Engineer: The target is RNA polymerase subunit sigma-70 from Clostridium: MDKRILEQYIDACAQVKETKAELEKIRRAKKRQEQDVVKGSSHDFPYTMQTYRIEGLAYASMQEPGAEDRLEEVLKERLRNAARIKQDVEVWINTIPVRMQRIIRYRIFEGMTWEQVAIRMGRGATEISMKKEYSRFMG

The starting binder is a nanobody, numbered sequentially along its chain: EVQLVESGGGLVQPGRSLTLSCAASGFTVSTYIMGWYRQAPGKQRELVAAIIGGATVYADSVKGRFTISRDNAKNSIYLQMNSLRPEDTALYYCAAHDLDSTLDYWGQGTQVTVSS

The predicted pose of the binder on its target:
Amino acid sequence: MDKRILEQYIDACAQVKETKAELEKIRRAKKRQEQDVVKGSSHDFPYTMQTYRIEGLAYASMQEPGAEDRLEEVLKERLRNAARIKQDVEVWINTIPVRMQRIIRYRIFEGMTWEQVAIRMGRGATEISMKKEYSRFMG
Amino acid sequence: EVQLVESGGGLVQPGRSLTLSCAASGFTVSTYIMGWYRQAPGKQRELVAAIIGGATVYADSVKGRFTISRDNAKNSIYLQMNSLRPEDTALYYCAAHDLDSTLDYWGQGTQVTVSS
Repeated sequence: MDKRILEQYIDACAQVKETKAELEKIRRAKKRQEQDVVKGSSHDFPYTMQTYRIEGLAYASMQEPGAEDRLEEVLKERLRNAARIKQDVEVWINTIPVRMQRIIRYRIFEGMTWEQVAIRMGRGATEISMKKEYSRFMG
Repeated sequence: EVQLVESGGGLVQPGRSLTLSCAASGFTVSTYIMGWYRQAPGKQRELVAAIIGGATVYADSVKGRFTISRDNAKNSIYLQMNSLRPEDTALYYCAAHDLDSTLDYWGQGTQVTVSS
């Protein structure tokens, strides 16, 4: 198991986050379209209201029928991939020195800043020394 | 605040079954990788099973014997452990992995002891 598995995990998580953001955009746009249709049931300017309804329908069509469902399936696959890689990361992390296990878990899995990691590691550790240890280990 | 509370551990004889439960609060279990990990005395923590969406992943040592499941209504996950062996003796942890931020959250663990 190679330490590049940790980089693969970080990238897989970024991909999941990007996919979730795109799915949220589709859902938010769909919700706005539904709200605007309810609010815009006036005949005073039929071009605007009919255009908005047509544009609402075109907007849904421009996002392609089934786009939400398709992206949900993509998200499931990307989550599945991240889970597989995470399993490999957990196997790999057990094979490295315990000090580095702690540093990686604090920094990557607990989201600590390098300053916070230094505080937790103690014994004169600094933000700079923690970055150096990590960089030297990860190559 | 994210919290994970495990339960269901205990002392059981080899060959018997046990079900672990993990109740989550502060997040929705369906949006995270939920997993069970175990740590035996003198050993490092290892992944036992994970679930995301409808997909599951198992350690080779537990395939066919253990089943992870999720109940979204109770915001909980479970580990059904069948055909237990002495080597399954460990402290079992529930974990949540936030896949869009790499963050991990851990419960306090529940002890499973398999002995004659």

Where does it sit?

Analyst: On a largely helical surface. Its CDR3 loop meets target Tyr9, Ile10 and Cys13, several lysines, and the stretch from Ile108 to Glu110. CDR1 and CDR2 lie along the target helix carrying Leu79 and Ala83. All structures and binding outcomes here are computer predictions, not measurements.

Engineer: Binder Asp104 forms a salt bridge with target Lys86, lies near Glu90, and meets Phe109 through packing and a backbone hydrogen bond. Would p.Asp104Glu make binding worse or better?

Analyst: Worse, in the prediction, and the mutant has no reliable pose. The charge is the same, so the extra methylene may misplace the carboxylate.

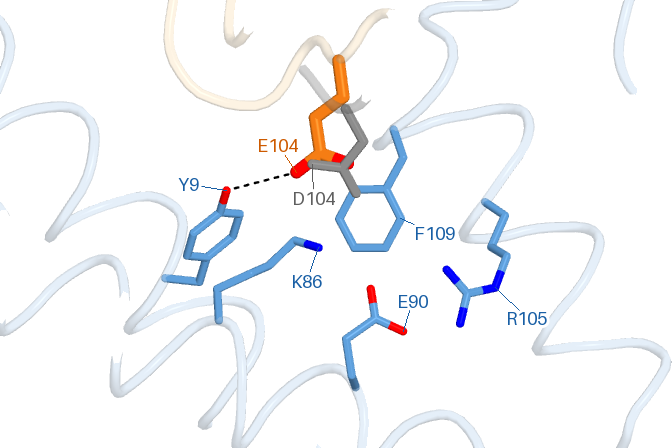
The p.Asp104Glu site, with the old side chain gray, the new one orange, and target residues including Lys86, Glu90 and Phe109 blue. Dashes in these pictures mark polar contacts in a single prediction; some don't hold up in repeat predictions, and the text doesn't count them.

Engineer: Binder Ile33 rests on target Ala83, and binder Leu99 on target Tyr9, Cys13, Leu79 and Ala82. Is binding gained or reduced with p.Ile33Ala/p.Leu99Arg?

Analyst: Predicted binding is reduced, with no dependable placement. Arginine may bring a charge into a nonpolar patch, and alanine may leave a gap, but their effects can't be separated.

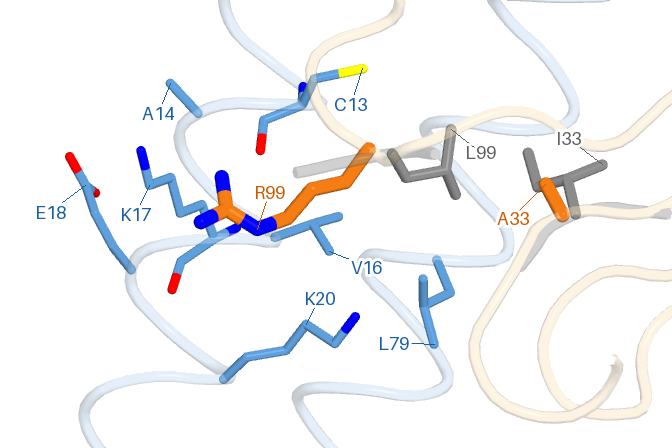
The p.Ile33Ala/p.Leu99Arg mutant laid onto the parent's pose, near target Cys13, Lys17 and Leu79.

Engineer: Binder His97 lies against target Lys86. How does binding shift, if at all, with p.His97Glu?

Analyst: It shifts downward in the model, and the pose is uncertain. Glutamate looks a natural partner for lysine, so the contacts don't explain this.

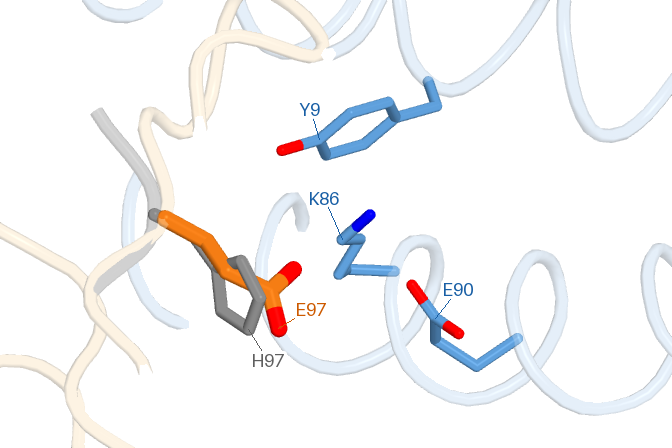
The p.His97Glu mutant laid onto the parent's pose, with target Tyr9, Lys86 and Glu90.

Engineer: Binder Thr102 touches target Tyr9, Ile10 and Cys13 and hydrogen-bonds to the Ile108 backbone, while binder Leu103 touches target Glu110. Would p.Thr102Trp/p.Leu103Asn bind worse or better?

Analyst: Worse, as computed, and no clear pose emerges. Tryptophan may be too bulky for that spot, though the asparagine could also be responsible.

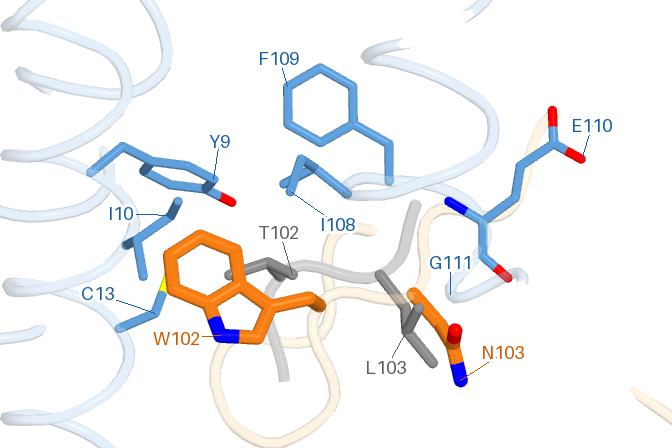
The p.Thr102Trp/p.Leu103Asn mutant laid onto the parent's pose, with target Tyr9, Ile10, Cys13 and Glu110.

Engineer: Binder Ile33 contacts target Ala83, and binder Ala55 contacts target Arg80. Is binding gained or reduced with p.Ile33Val/p.Ala55Gly?

Analyst: A gain is predicted, and this mutant becomes the parent. Val33 only grazes target Leu79 and Ala83, as Gly55 does Arg80, but binder Ile52 and Leu99 now reach target Ala83. Smaller side chains may let their neighbours settle closer, though neither mutation can take the credit alone.

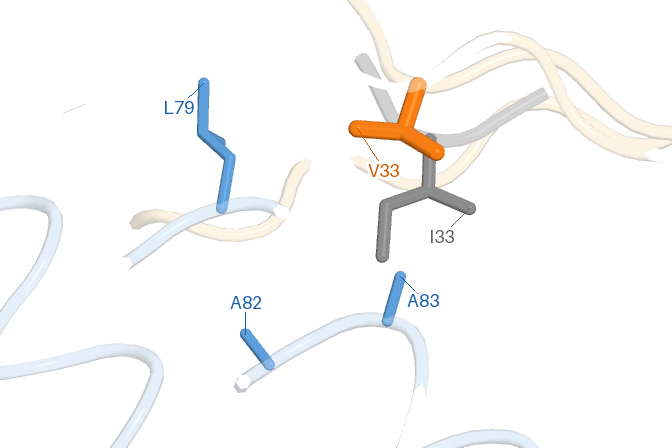
The p.Ile33Val site with target Leu79, Ala82 and Ala83.

Engineer: Binder Gly55 now skims target Arg80, and binder Thr102 sits against target Tyr9, Ile10, Cys13 and Ile108, keeping its hydrogen bond. How does binding shift with p.Gly55Ala/p.Thr102Leu?

Analyst: Upward, by prediction, so this is the new parent. The pose moves, and the restored Ala55 meets target Leu75 and Lys76. Leu102 gives up the hydrogen bond but packs against target Ile10, Cys13 and Ile108, a nonpolar group that plausibly suits leucine. Binder Ser30, Val33 and Ile52 gain contacts with target Lys20, Leu79 and Val16 respectively, while others lapse, including binder Gln44 with target Asn94. The benefit could come from either mutation or both.

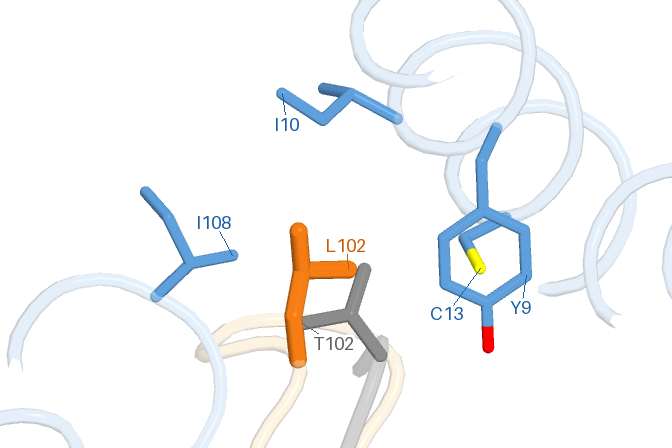
The p.Thr102Leu site with target Tyr9, Ile10, Cys13 and Ile108.

Engineer: In this pose, binder Leu103 lies across target Phe109, Glu110 and Gly111. Would p.Leu103Thr make binding worse or better?

Analyst: Far better, the model predicts, and the mutation is carried forward. Thr103 keeps target Glu110 and Gly111, and binder Leu102 now reaches target Tyr9 as well. A shorter side chain may fit this helix end more easily and let the adjacent leucine seat more fully.

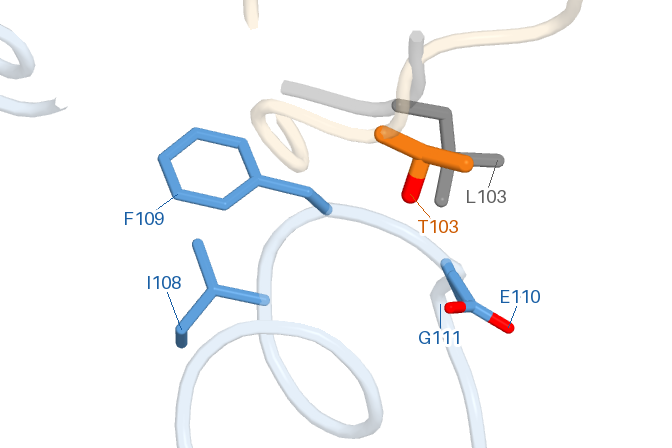
The p.Leu103Thr site with target Ile108, Phe109, Glu110 and Gly111.

Engineer: With binder Thr103 on target Glu110 and Gly111, is binding gained or reduced by p.Thr103Ala?

Analyst: Reduced, as modelled. Ala103 makes only glancing contact with target Ile108, Phe109 and Gly111, so a lone methyl is probably too small to fill the space.

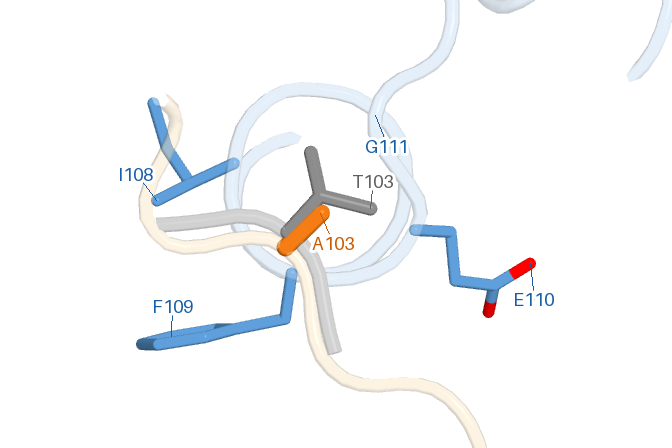
The p.Thr103Ala site with target Ile108 through Gly111.

Engineer: From that same threonine and its contacts, how does binding shift with p.Thr103Val?

Analyst: Predicted binding hardly shifts, and the parent keeps threonine. Val103 rests on target Phe109 and Glu110. Valine has nearly threonine's shape without the hydroxyl, which suggests that a compact, beta-branched side chain matters more here than polarity.

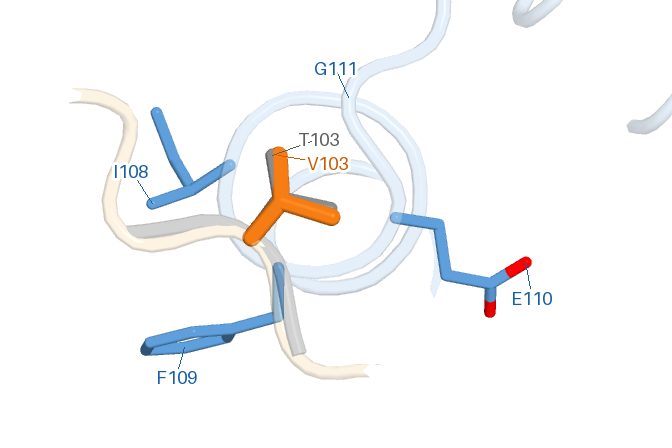
The p.Thr103Val site with target Ile108 through Gly111.

Engineer: Binder Leu99 now touches target Cys13, Val16 and Lys17, and binder Asp100 forms a salt bridge with that lysine. Would p.Leu99Trp/p.Asp100Val be worse or better?

Analyst: Far worse in predicted binding, with no trustworthy pose. Valine can't pair with the lysine's charge, and tryptophan may crowd the helix. Either could account for the drop.

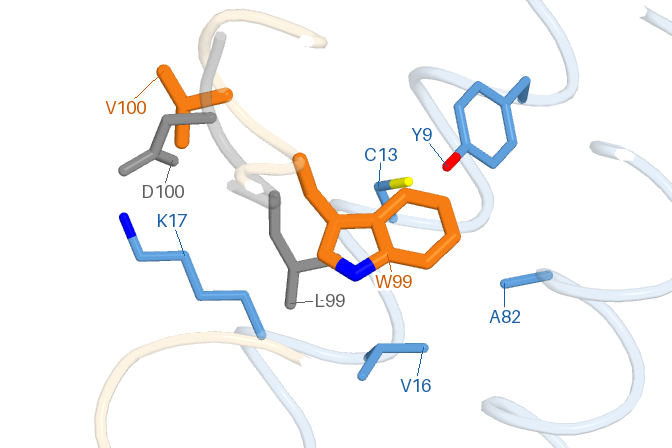
The p.Leu99Trp/p.Asp100Val mutant laid onto the parent's pose, with target Cys13, Val16 and Lys17.

Engineer: Binder Ala55 touches target Leu75 and Lys76, and binder Asp104 still bonds to target Lys86 and Phe109. Is binding gained or reduced with p.Ala55Leu/p.Asp104Thr?

Analyst: The prediction is a reduction. Leu55 meets target Glu72 and Lys76. Thr104 keeps the backbone bond to target Phe109 but loses the salt bridge. The binder's framework picks up target Gln87 and Val91, while its loops lose contacts at target Cys13, Val16 and Lys20. The missing charge is a plausible cause, though the larger leucine may contribute.

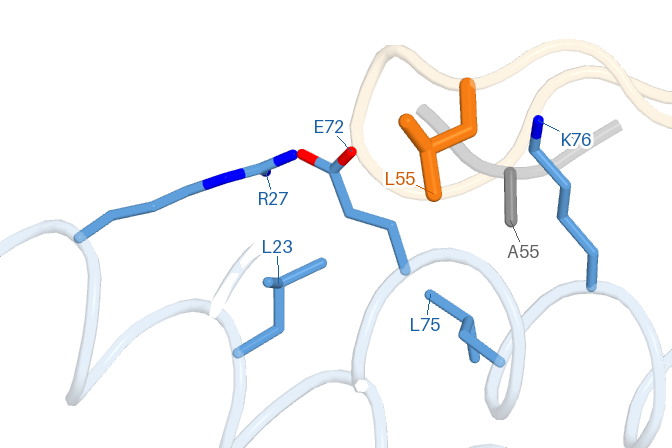
The p.Ala55Leu site with target Glu72, Leu75 and Lys76.

Engineer: Binder Ser30 has a backbone hydrogen bond to target Lys20, and binder Asp104 has those same partners. How does binding shift with p.Ser30Arg/p.Asp104Leu?

Analyst: Sharply downward in the model, which can't place the mutant with confidence. Leucine removes the acid facing target Lys86, and arginine adds positive charge near target Lys20. Both seem ill suited to those lysines, but neither is isolated here.

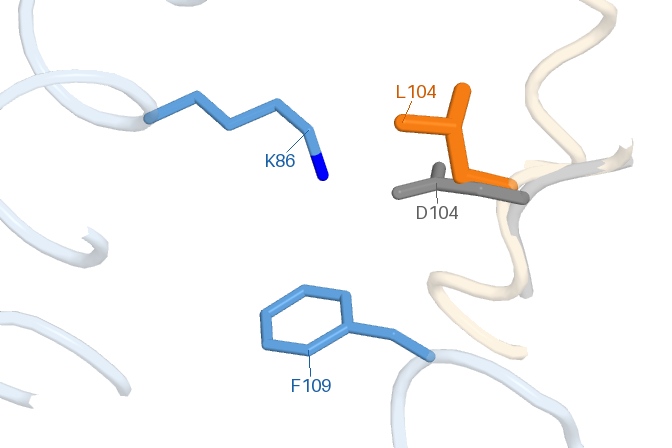
The p.Asp104Leu site laid onto the parent's pose, with target Lys86 and Phe109.

Engineer: Binder Ile52 spans target Val16, Lys20, Leu75 and Leu79, and binder Leu99 covers target Cys13, Val16 and Lys17. Would p.Ile52Val/p.Leu99Phe bind worse or better?

Analyst: It is expected to bind far worse. Val52 no longer reaches target Val16, and Phe99 trades target Lys17 for Ala82. Binder Val33 also loses target Leu79, and binder Thr103 loses target Gly111. Both replacements are hydrophobic, so the trouble is probably shape, at one position or both.

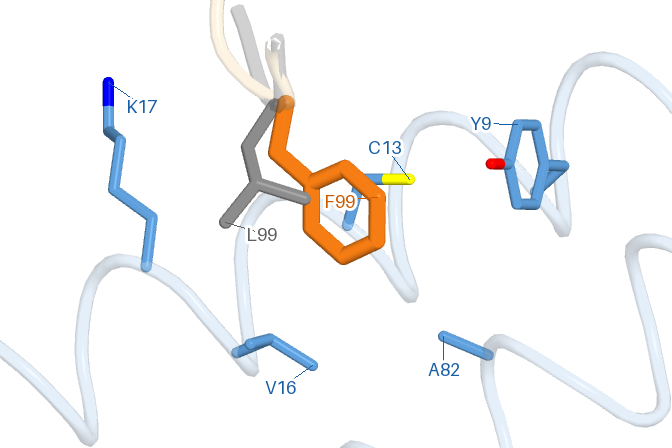
The p.Leu99Phe site with target Cys13, Val16, Lys17 and Ala82.

Engineer: In the present parent, binder His97 only brushes target Lys86. Is binding gained or reduced with p.His97Leu?

Analyst: Computed binding is reduced. Leu97 scarcely reaches target Tyr9 and Cys13, and binder Ser30, Ile52 and Asp100 each lose a contact. Histidine may help hold the loop's shape, a role its direct contacts wouldn't reveal.

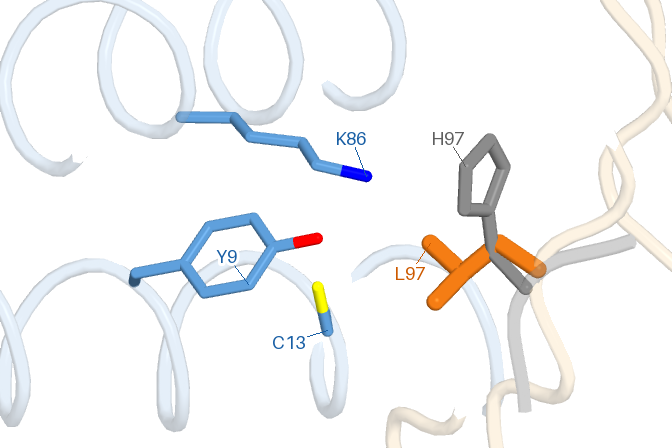
The p.His97Leu site with target Tyr9, Cys13 and Lys86.

Engineer: Take that histidine together with binder Ile52, which links target Val16 and Lys20 to Leu75 and Leu79. How does binding shift with p.Ile52Leu/p.His97Glu?

Analyst: Steeply downward, as predicted. Glu97 does form a salt bridge with target Lys86 and a hydrogen bond to target Tyr9. But Leu52 retains only target Lys20, and the binder's backbone bonds to target Lys20 and Arg27 disappear. Lost packing may outweigh the new polar contacts, although the glutamate was also unfavorable alone in the starting design.

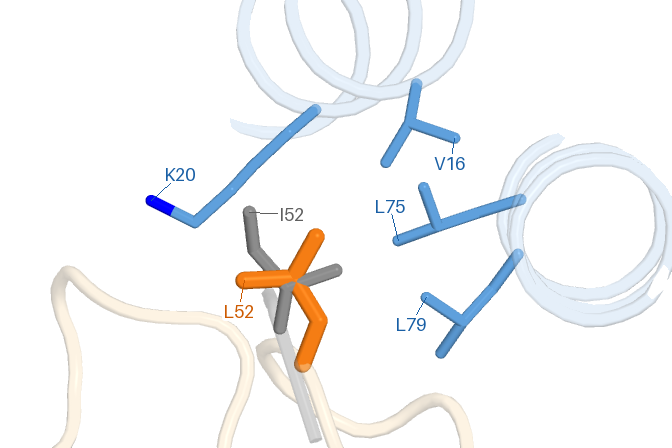
The p.Ile52Leu site with target Val16, Lys20, Leu75 and Leu79.

Engineer: Binder Thr56 makes slight contact with target Lys76. Would p.Thr56Pro make binding worse or better?

Analyst: Far worse, according to the prediction. Pro56 has no consistent target contact, and the pose moves. Framework contacts from the starting design return, including binder Arg45 near the like-charged target Arg105, while binder Ile52 loses target Val16 and Lys20. Proline restricts the backbone and lacks an amide hydrogen, so it may distort CDR2.

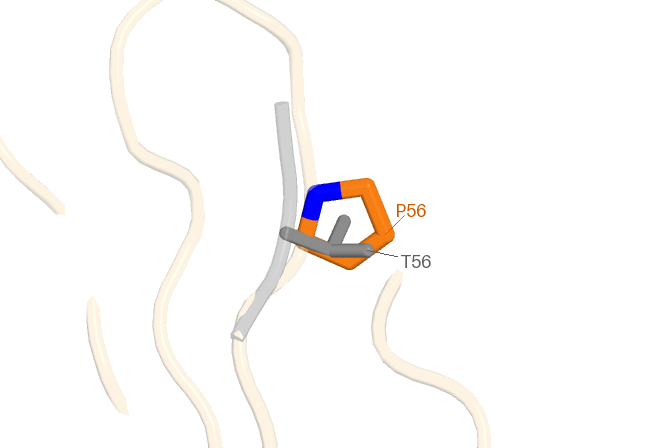
The p.Thr56Pro site, with the parent laid onto the mutant's pose and no target residue close enough to draw.

Engineer: Which design ranks highest overall?

Analyst: The one carrying p.Ile33Val/p.Thr102Leu/p.Leu103Thr, with position 55 back at alanine. It has a confidently modelled interface and is predicted to bind far better than the start: EVQLVESGGGLVQPGRSLTLSCAASGFTVSTYVMGWYRQAPGKQRELVAAIIGGATVYADSVKGRFTISRDNAKNSIYLQMNSLRPEDTALYYCAAHDLDSLTDYWGQGTQVTVSS

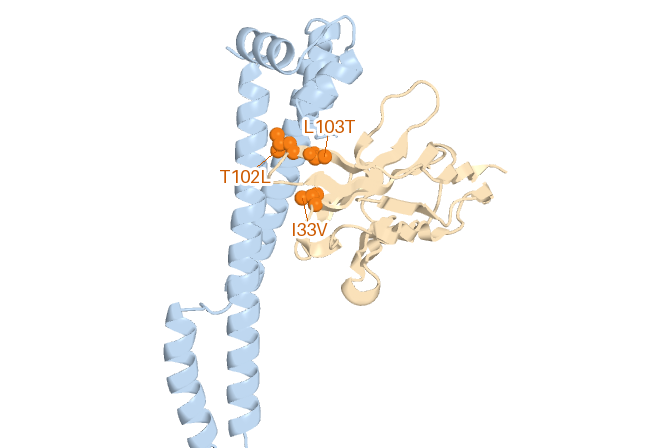
The whole final complex, with the target pale blue, the binder pale orange, and side chains that differ from the start as orange spheres.

Engineer: So what does this target want from a binder?

Analyst: The predictions favor aliphatic side chains closely fitted to its helices. That means binder Ile52 among target Val16, Leu75 and Leu79, binder Leu99 on target Cys13 and Val16, and binder Leu102 against target Tyr9, Ile10, Cys13 and Ile108. Compact residues at binder positions 33 and 55 accompany that fit. The clearest preference is at binder position 103, where threonine or valine suits target Glu110 and its neighbours better than leucine or alanine.

Around that packing, they favor binder Asp104 facing target Lys86 and, less certainly, binder Asp100 facing target Lys17. In the binder, they argue against replacing His97 with glutamate or leucine, lengthening Asp104, or putting proline at 56. Mutants with aromatics at 99 or 102, arginine at 99, or no charge at 104 also fare poorly, though each of those changes comes paired with another.